Biochemist: The target is a DUF2247 family protein from Actinomycetes.

Target sequence: MSEDLVKFVLPAEFVLSRAAPTPHDLVYGYQRGWLDDEGAVRVAEAALSMGMNLPDAVEELALLLRDDRYRVAELIRAAAEELSASSAALPSENPPRLWLYLALDWVYEHRADFVEPLEVIEMLYADFDYPAEIEGLVRFMPPPPGEPASGSGIEQRWRSYLSRMAEAYSARRSS

Starting minibinder sequence: MESFAATVEARLRGRTIRAAVEYDEDDGTLYMLAKDITDADLAQDFTLSFEHEGETETFRREADEASPGRSARLRR

Co-folded model of the target and the binder:
Amino acid sequence: MSEDLVKFVLPAEFVLSRAAPTPHDLVYGYQRGWLDDEGAVRVAEAALSMGMNLPDAVEELALLLRDDRYRVAELIRAAAEELSASSAALPSENPPRLWLYLALDWVYEHRADFVEPLEVIEMLYADFDYPAEIEGLVRFMPPPPGEPASGSGIEQRWRSYLSRMAEAYSARRSS
Amino acid sequence: MESFAATVEARLRGRTIRAAVEYDEDDGTLYMLAKDITDADLAQDFTLSFEHEGETETFRREADEASPGRSARLRR
């Protein structure tokens, strides 16, 4: 398994302003490097405060004191094991889809900070195993049927994608 | 061969990798973006082979300047 091409950490505040990550989302995001130790604790705290059913390791993670944050990687591994032993995954859960959305949203909101934001989309496309849902954002791939060639249509498709995902994940936060 | 872009399963040094590729008929160059190529792969010459429209296509890359982001340009 090769290392991801895109390497930036998403602030917990940003993640939590867009979604309500489940324990599966938390474990996936931390293991892929989208959350650092502090971010993992913050997301676990949010899940606890929302009354989610948590693996024991995630509950312990949510209650970690600052001096004990060196234990985050161990607790995430324990949580992954607990989740693998459970068959209780929700049908709507898709951790890769969440983190792809959050990464693309971050790049869009902070595009002035990137040398080539469209190149970051290409890297995310490869990192997430070439998902069809964002193929139309990749400037060298064919546009969707009836849409303009790359360049003029990518910005509109990017905004449309983010809007659809925001609506979907905002509904999950409210429920 | 006419210009195209696609996701392919390609052969590289006895491995199968997934890649996004774009072929430009005007300059005969294949652009490849793949997460699963390594710095070691890019440091040496290699060939990339994949199926396209029922034909096995083979492209060659000569080691050259650094290729950012696990990408490469190849020629037939």

Structural biologist: Every structure and binding outcome discussed here is computed, not measured.

Biochemist: The first step is G69R, at a binder loop glycine that only grazes target L5. Is that a predicted gain, a loss, or neutral for binding?

Structural biologist: A predicted loss, so the starting design remains the running best. The arginine finds no lasting partner, although binder K35 gains a backbone hydrogen bond to target Y130. The contacts don't explain the loss; the loop may need glycine's flexibility.

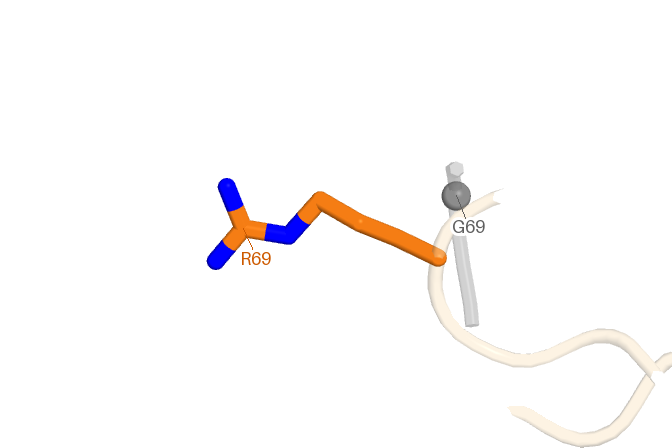
G69R is shown with no target residue near enough to draw; in close-ups, old side chains are gray, new ones orange and target residues blue. Only one of the repeated predictions is pictured each time, with dashes for its possible hydrogen bonds; the text counts only contacts that most of the models share.

Biochemist: A6Y enlarges an alanine in the binder's first strand that brushes target M141. Is the prediction better, worse or a tie?

Structural biologist: Worse. Tyrosine still only brushes M141. Binder K35 gains a backbone hydrogen bond to target Y130, while binder A20 loses its packing against target Y125. The ring may disturb the fit without adding useful contact.

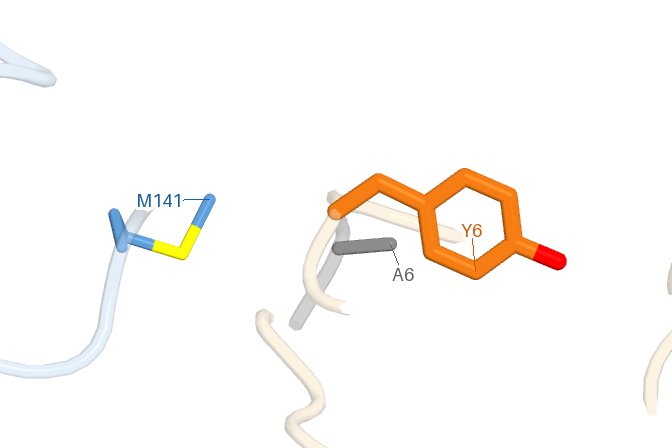
A6Y is shown with target M141.

Biochemist: In I17V/A20R/G54D, only binder A20, in the second strand, has steady contacts beforehand, against target Y125, Y130 and F140. Does the variant gain or lose predicted affinity?

Structural biologist: It loses predicted affinity. The binder adopts a different pose, where R20 forms a salt bridge with target E45, lies against target L63 and L65, and hydrogen-bonds to the backbone of target A62. A long, charged side chain probably fits the original aromatic patch poorly, but the other mutations could contribute.

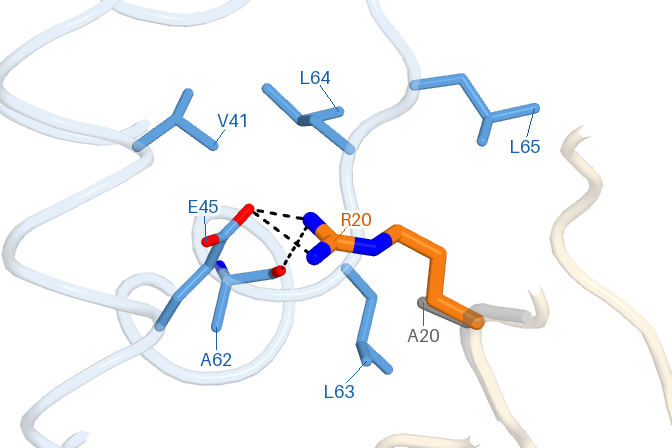
A20R is shown with target V41, E45, A62, L63, L64 and L65, with the old binder laid onto the new pose.

Biochemist: R18F/A20I/E22V changes that alanine and two strand neighbors. Binder R18 has a salt bridge to target D129, plus packing and a backbone hydrogen bond with target Y130; binder E22 rests on target F140. How is predicted binding affected?

Structural biologist: Negatively, and the pose changes. Binder F18 has no steady partner, I20 meets target A126 and F140, and V22 meets target M141. Hydrophobic contacts may not repay the loss of arginine's polar interactions, though no single mutation is isolated.

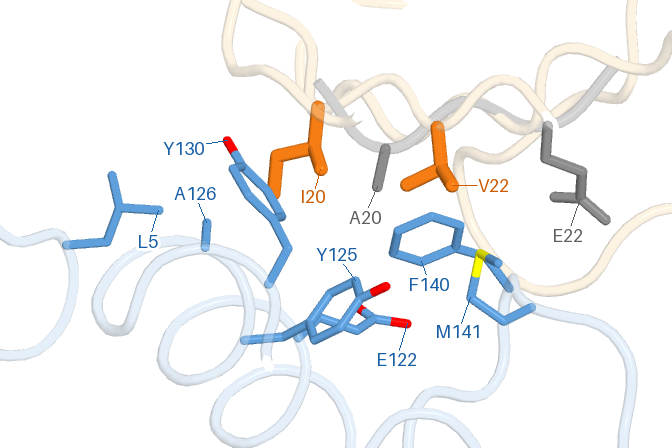
A20I/E22V is shown with target L5, E122, Y125, A126, Y130, F140 and M141.

Biochemist: Binder L33, in the third strand, sits against target E122, A126 and F140. Would L33I be expected to improve our hit?

Structural biologist: No, it's a predicted setback. Isoleucine keeps target E122 and F140 but trades A126 for L5 and M123, and binder Y31 gains a hydrogen bond to target E122. Leucine's shape may suit this helix surface better than a side chain branching next to the backbone.

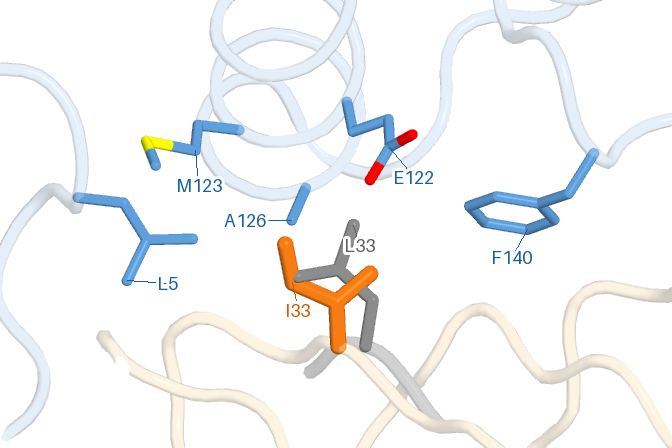
L33I is shown with target L5, E122, M123, A126 and F140.

Biochemist: D36G removes a binder loop aspartate that hydrogen-bonds to target S2. Gain, loss or neutral?

Structural biologist: A large predicted loss, and the binder can't be placed reliably. Losing the hydrogen bond or loosening the loop might matter in this particular sequence, but there are no trustworthy contacts to explain the drop.

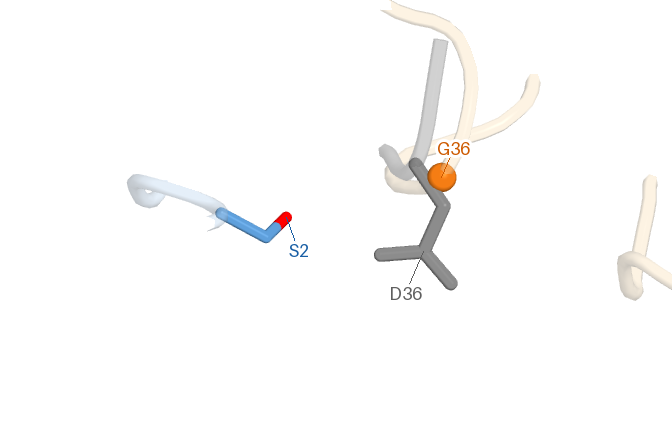
D36G is shown with target S2.

Biochemist: L33Y puts a ring where the binder's leucine meets target E122, A126 and F140. Better, worse or a tie?

Structural biologist: Worse, as modelled. Tyrosine contacts target E122, Y130 and F140. Binder Y31 reaches target P142 and binder K35 hydrogen-bonds to the backbone of target E3, but binder A5 loses target M141 and P142, and binder R18 stops packing against target Y130. Binder E22 also nears the like-charged target E135. The bulk seems to shift the interface unfavorably.

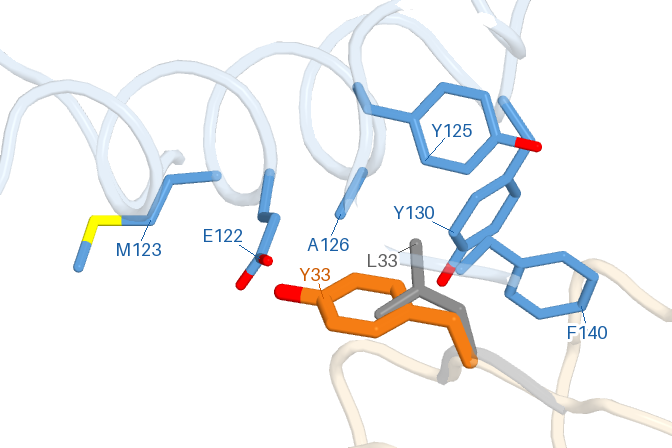
L33Y is shown with target E122, M123, Y125, A126, Y130 and F140, with the old binder laid onto the new pose.

Biochemist: Now A5F/Y31N/K35R. Binder A5 touches target M141 and P142, and binder Y31 touches target F140. Binder loop residue K35 contacts target S2 and A126 and forms a salt bridge with target D4, near the positive target R32. Does predicted affinity rise or fall?

Structural biologist: It's predicted to fall sharply, with no dependable pose. Crowding at binder position 5, lost packing at 31 or altered charge geometry at 35 could each contribute.

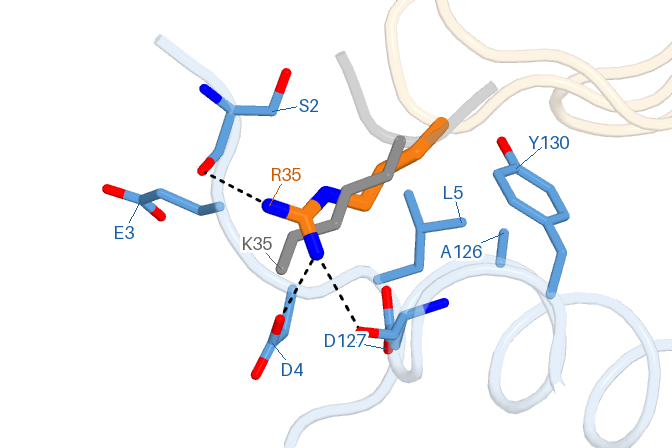
K35R is shown with target S2, E3, D4, L5, A126, D127 and Y130.

Biochemist: Still on the starting design, take T7V/E22Y. Binder T7, in the first strand, hydrogen-bonds to target Y125 and touches target Y130, while binder E22 rests on target F140. How does predicted binding respond?

Structural biologist: Positively, and this becomes the running best. Valine gives up the hydrogen bond but keeps target Y130, and tyrosine covers both target F140 and P142. Binder K35 adds target L5 and a salt bridge with target D127, and binder L33 trades target A126 for Y125. Binder A5 and R18 lose packing against target M141 and Y130, respectively. A ring plausibly suits phenylalanine and proline better than a carboxylate does, though this step doesn't separate the two mutations.

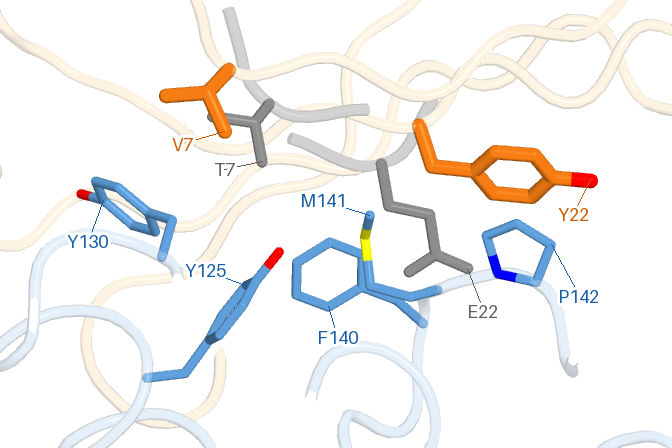
T7V/E22Y is shown with target Y125, Y130, F140, M141 and P142.

Biochemist: In this running best, binder L12 has no steady target contact and D36 only grazes target S2. Would L12I/D36G be an improvement?

Structural biologist: No, it's a lateral change in the prediction, and isn't kept. Neither new residue holds on to the target. D36G alone is very costly in the starting design, so its effect apparently depends on the surrounding sequence.

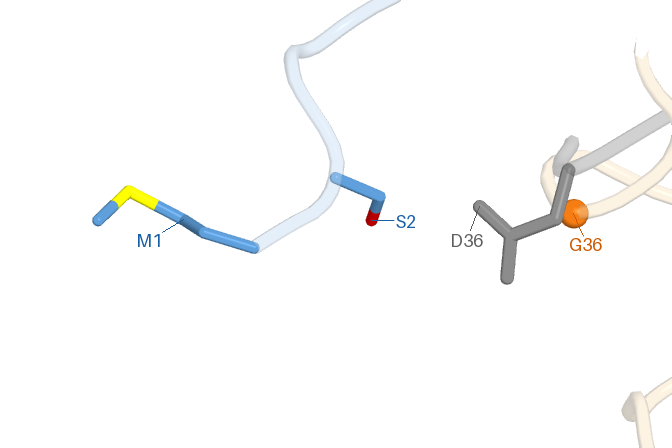
D36G is shown with target M1 and S2.

Biochemist: I17V, now alone, trims a residue in the binder's second strand that has no stable target partner. Gain, loss or neutral?

Structural biologist: A predicted gain, and it's carried forward. Valine has no stable partner either, but neighboring binder R18 now nestles against target D129 and Y130. The benefit may be indirect, through how the strand settles. Its earlier appearance beside A20R and G54D shows that a losing combination can hide a useful mutation.

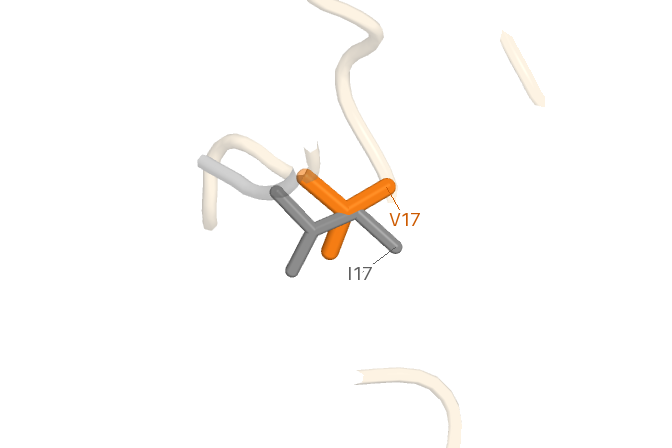
I17V is shown with no target residue near enough to draw.

Biochemist: Next is R18K/R73E. Binder R18 has that packing, its salt bridge to target D129 and its backbone hydrogen bond to target Y130. Binder R73, in the sixth strand, has no steady contact. Better, worse or a tie?

Structural biologist: A computed tie, so the running best stands. Lysine preserves all those interactions, and the glutamate finds no partner. Binder L33 loses target Y125, and binder K35 approaches the like-charged target R32. Either long, positive side chain appears to serve at position 18.

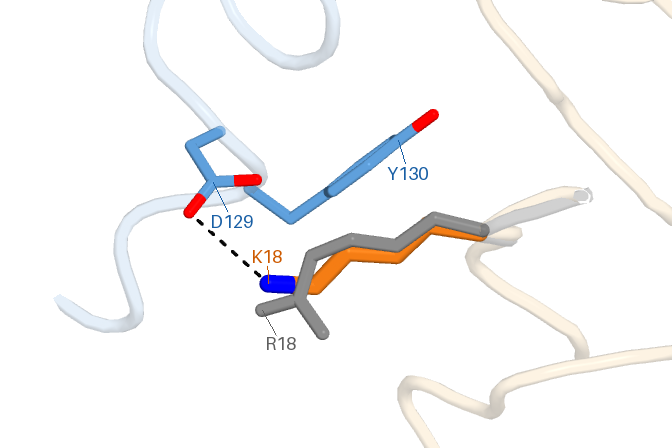
R18K is shown with target D129 and Y130.

Biochemist: Binder V7 lies against target Y130, binder A20 against target Y125 and Y130, and binder D36 hydrogen-bonds to target S2. Does V7W/A20I/D36Q gain or lose predicted affinity?

Structural biologist: It loses a great deal of predicted affinity, and no reliable pose emerges. Enlarging two residues that face the same target tyrosine probably overcrowds the patch, although the loop mutation can't be excluded.

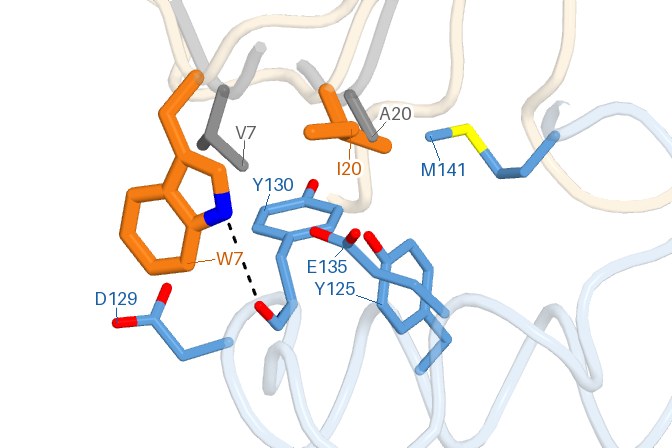
V7W/A20I is shown with target Y125, D129, Y130, E135 and M141.

Biochemist: D36R reverses the charge of the binder residue that hydrogen-bonds to target S2. How's predicted binding affected?

Structural biologist: It isn't, really, and the aspartate stays. Arginine only skims target S2, suggesting that neither the hydrogen bond nor the negative charge is essential in this background.

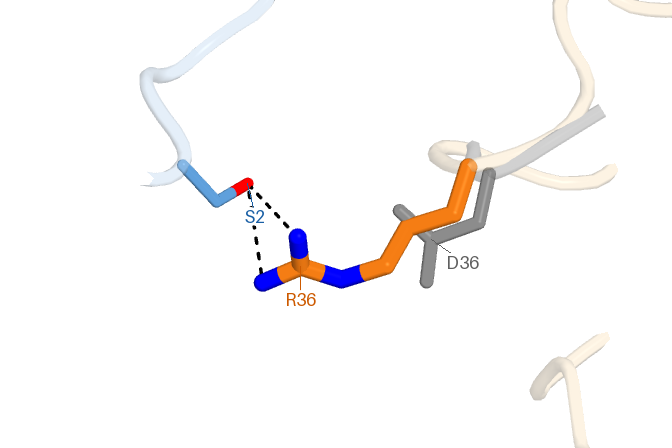
D36R is shown with target S2.

Biochemist: Consider R13G/V21A/Y31T. Binder R13 is a loop residue without steady target contact, V21 brushes target M141, and Y31, in the third strand, leans on target F140. Would this swap improve our hit?

Structural biologist: Yes, a predicted improvement, and all three are carried forward. Threonine still meets target F140, alanine still brushes target M141, and glycine has no partner. Binder L33 returns from target Y125 to A126. Binder K35 loses target L5 and its salt bridge to target D127, and nears target R32. Those contacts don't readily explain the gain, and no one mutation can take credit.

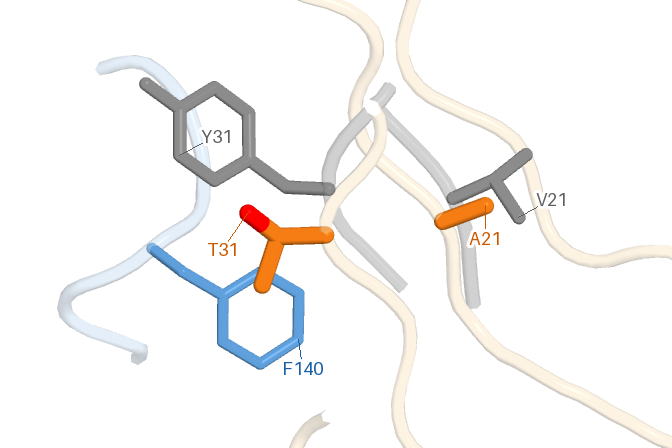
V21A/Y31T is shown with target F140.

Biochemist: Y22E/R70K changes the binder tyrosine covering target F140 and P142, and a binder loop arginine lying against target L5 and M123. Gain, loss or neutral?

Structural biologist: A large predicted loss. Glutamate keeps only target F140, and lysine only target L5. Binder T31 loses target F140 as binder A20 gains it, binder A5 regains target M141, and a backbone hydrogen bond to target Y130 passes from binder K35 to L33. This again fits a preference for a ring at binder position 22, though R70K may share the blame.

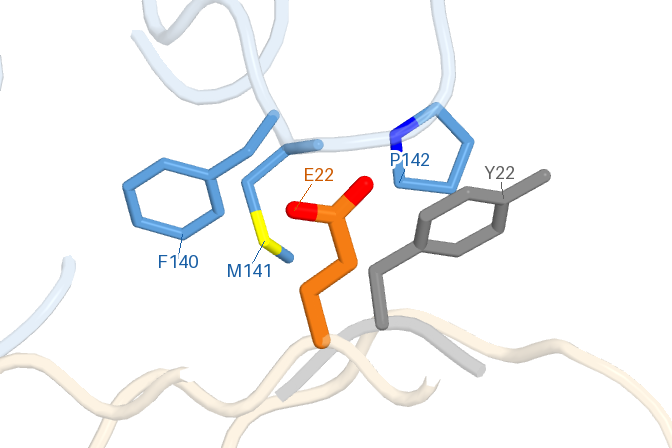
Y22E is shown with target F140, M141 and P142.

Biochemist: R18Y replaces the binder arginine that lies along target D129 and Y130, with a salt bridge to one and a backbone hydrogen bond to the other. Better, worse or a tie?

Structural biologist: Far worse in the prediction. Only the backbone hydrogen bond survives. Since lysine is tolerated here, the likely need is a flexible, positive side chain that can pair with target D129.

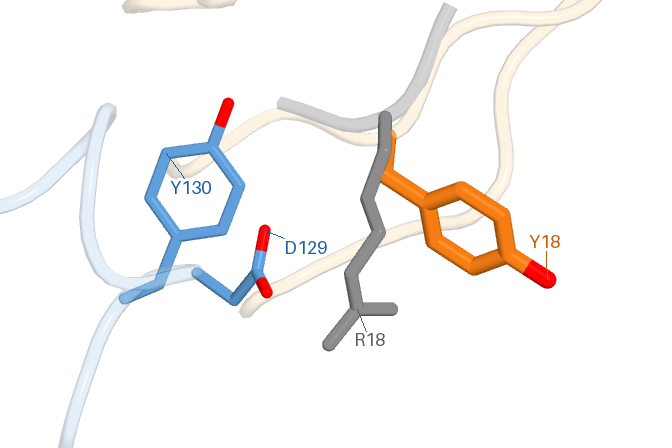
R18Y is shown with target D129 and Y130.

Biochemist: Binder L12, in the first strand, has no lasting target contact, and binder A21 just grazes target M141. Does L12I/A21V gain or lose predicted affinity?

Structural biologist: Neither; predicted affinity is conserved, and the running best stays. Isoleucine has no partner and valine still grazes target M141, though binder R18 loses its packing against target D129. This hints that V21A isn't the main source of the earlier gain.

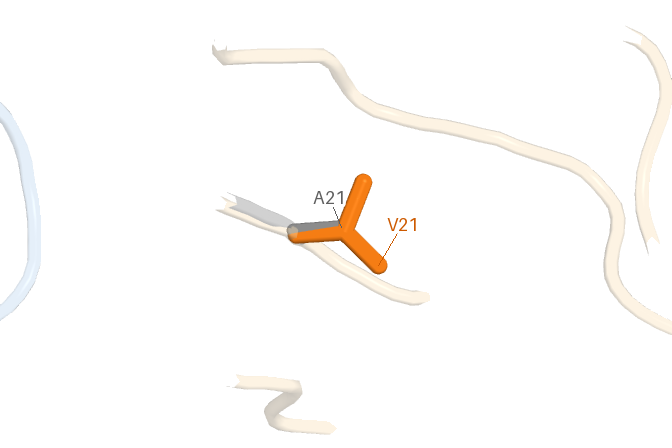
A21V is shown with no target residue near enough to draw.

Biochemist: Which design is best overall?

Structural biologist: The one carrying T7V/R13G/I17V/V21A/E22Y/Y31T. It's predicted to bind far better than the start, and its interface is modelled with confidence.

Its sequence is: MESFAAVVEARLGGRTVRAAAYYDEDDGTLTMLAKDITDADLAQDFTLSFEHEGETETFRREADEASPGRSARLRR

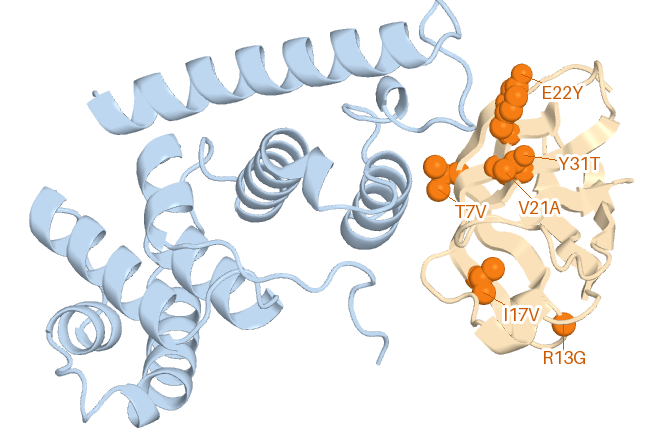
The whole final complex is shown with the target pale blue, the binder pale orange and the side chains that differ from the start as orange spheres.

Biochemist: So what does this target want from a binder?

Structural biologist: The predictions favor a strand face that fits closely against the target's aromatic residues, with a charged anchor alongside. That anchor is arginine or lysine at binder position 18, pairing with target D129 and lying against target Y130. They favor tyrosine at binder 22, over target F140 and P142, and leucine at binder 33, against target E122, A126 and F140.

Compact binder residues fill the rest: A5 at target P142, V7 at target Y130, A20 at target Y125 and Y130, and T31 at target F140. From the binder's loops, K35 pairs with target D4 and R70 lies against target L5 and M123, though neither is changed alone. Valine is favored at binder 17 despite having no steady contact, while binder 36 tolerates change in some backgrounds.

The predictions argue against an aromatic residue at binder 18, isoleucine or tyrosine at 33, tyrosine at 6 and arginine at 69. Less certainly, since the evidence comes from combined mutations, they favor keeping glutamate out of binder position 22 and bulky side chains out of 5, 7 and 20.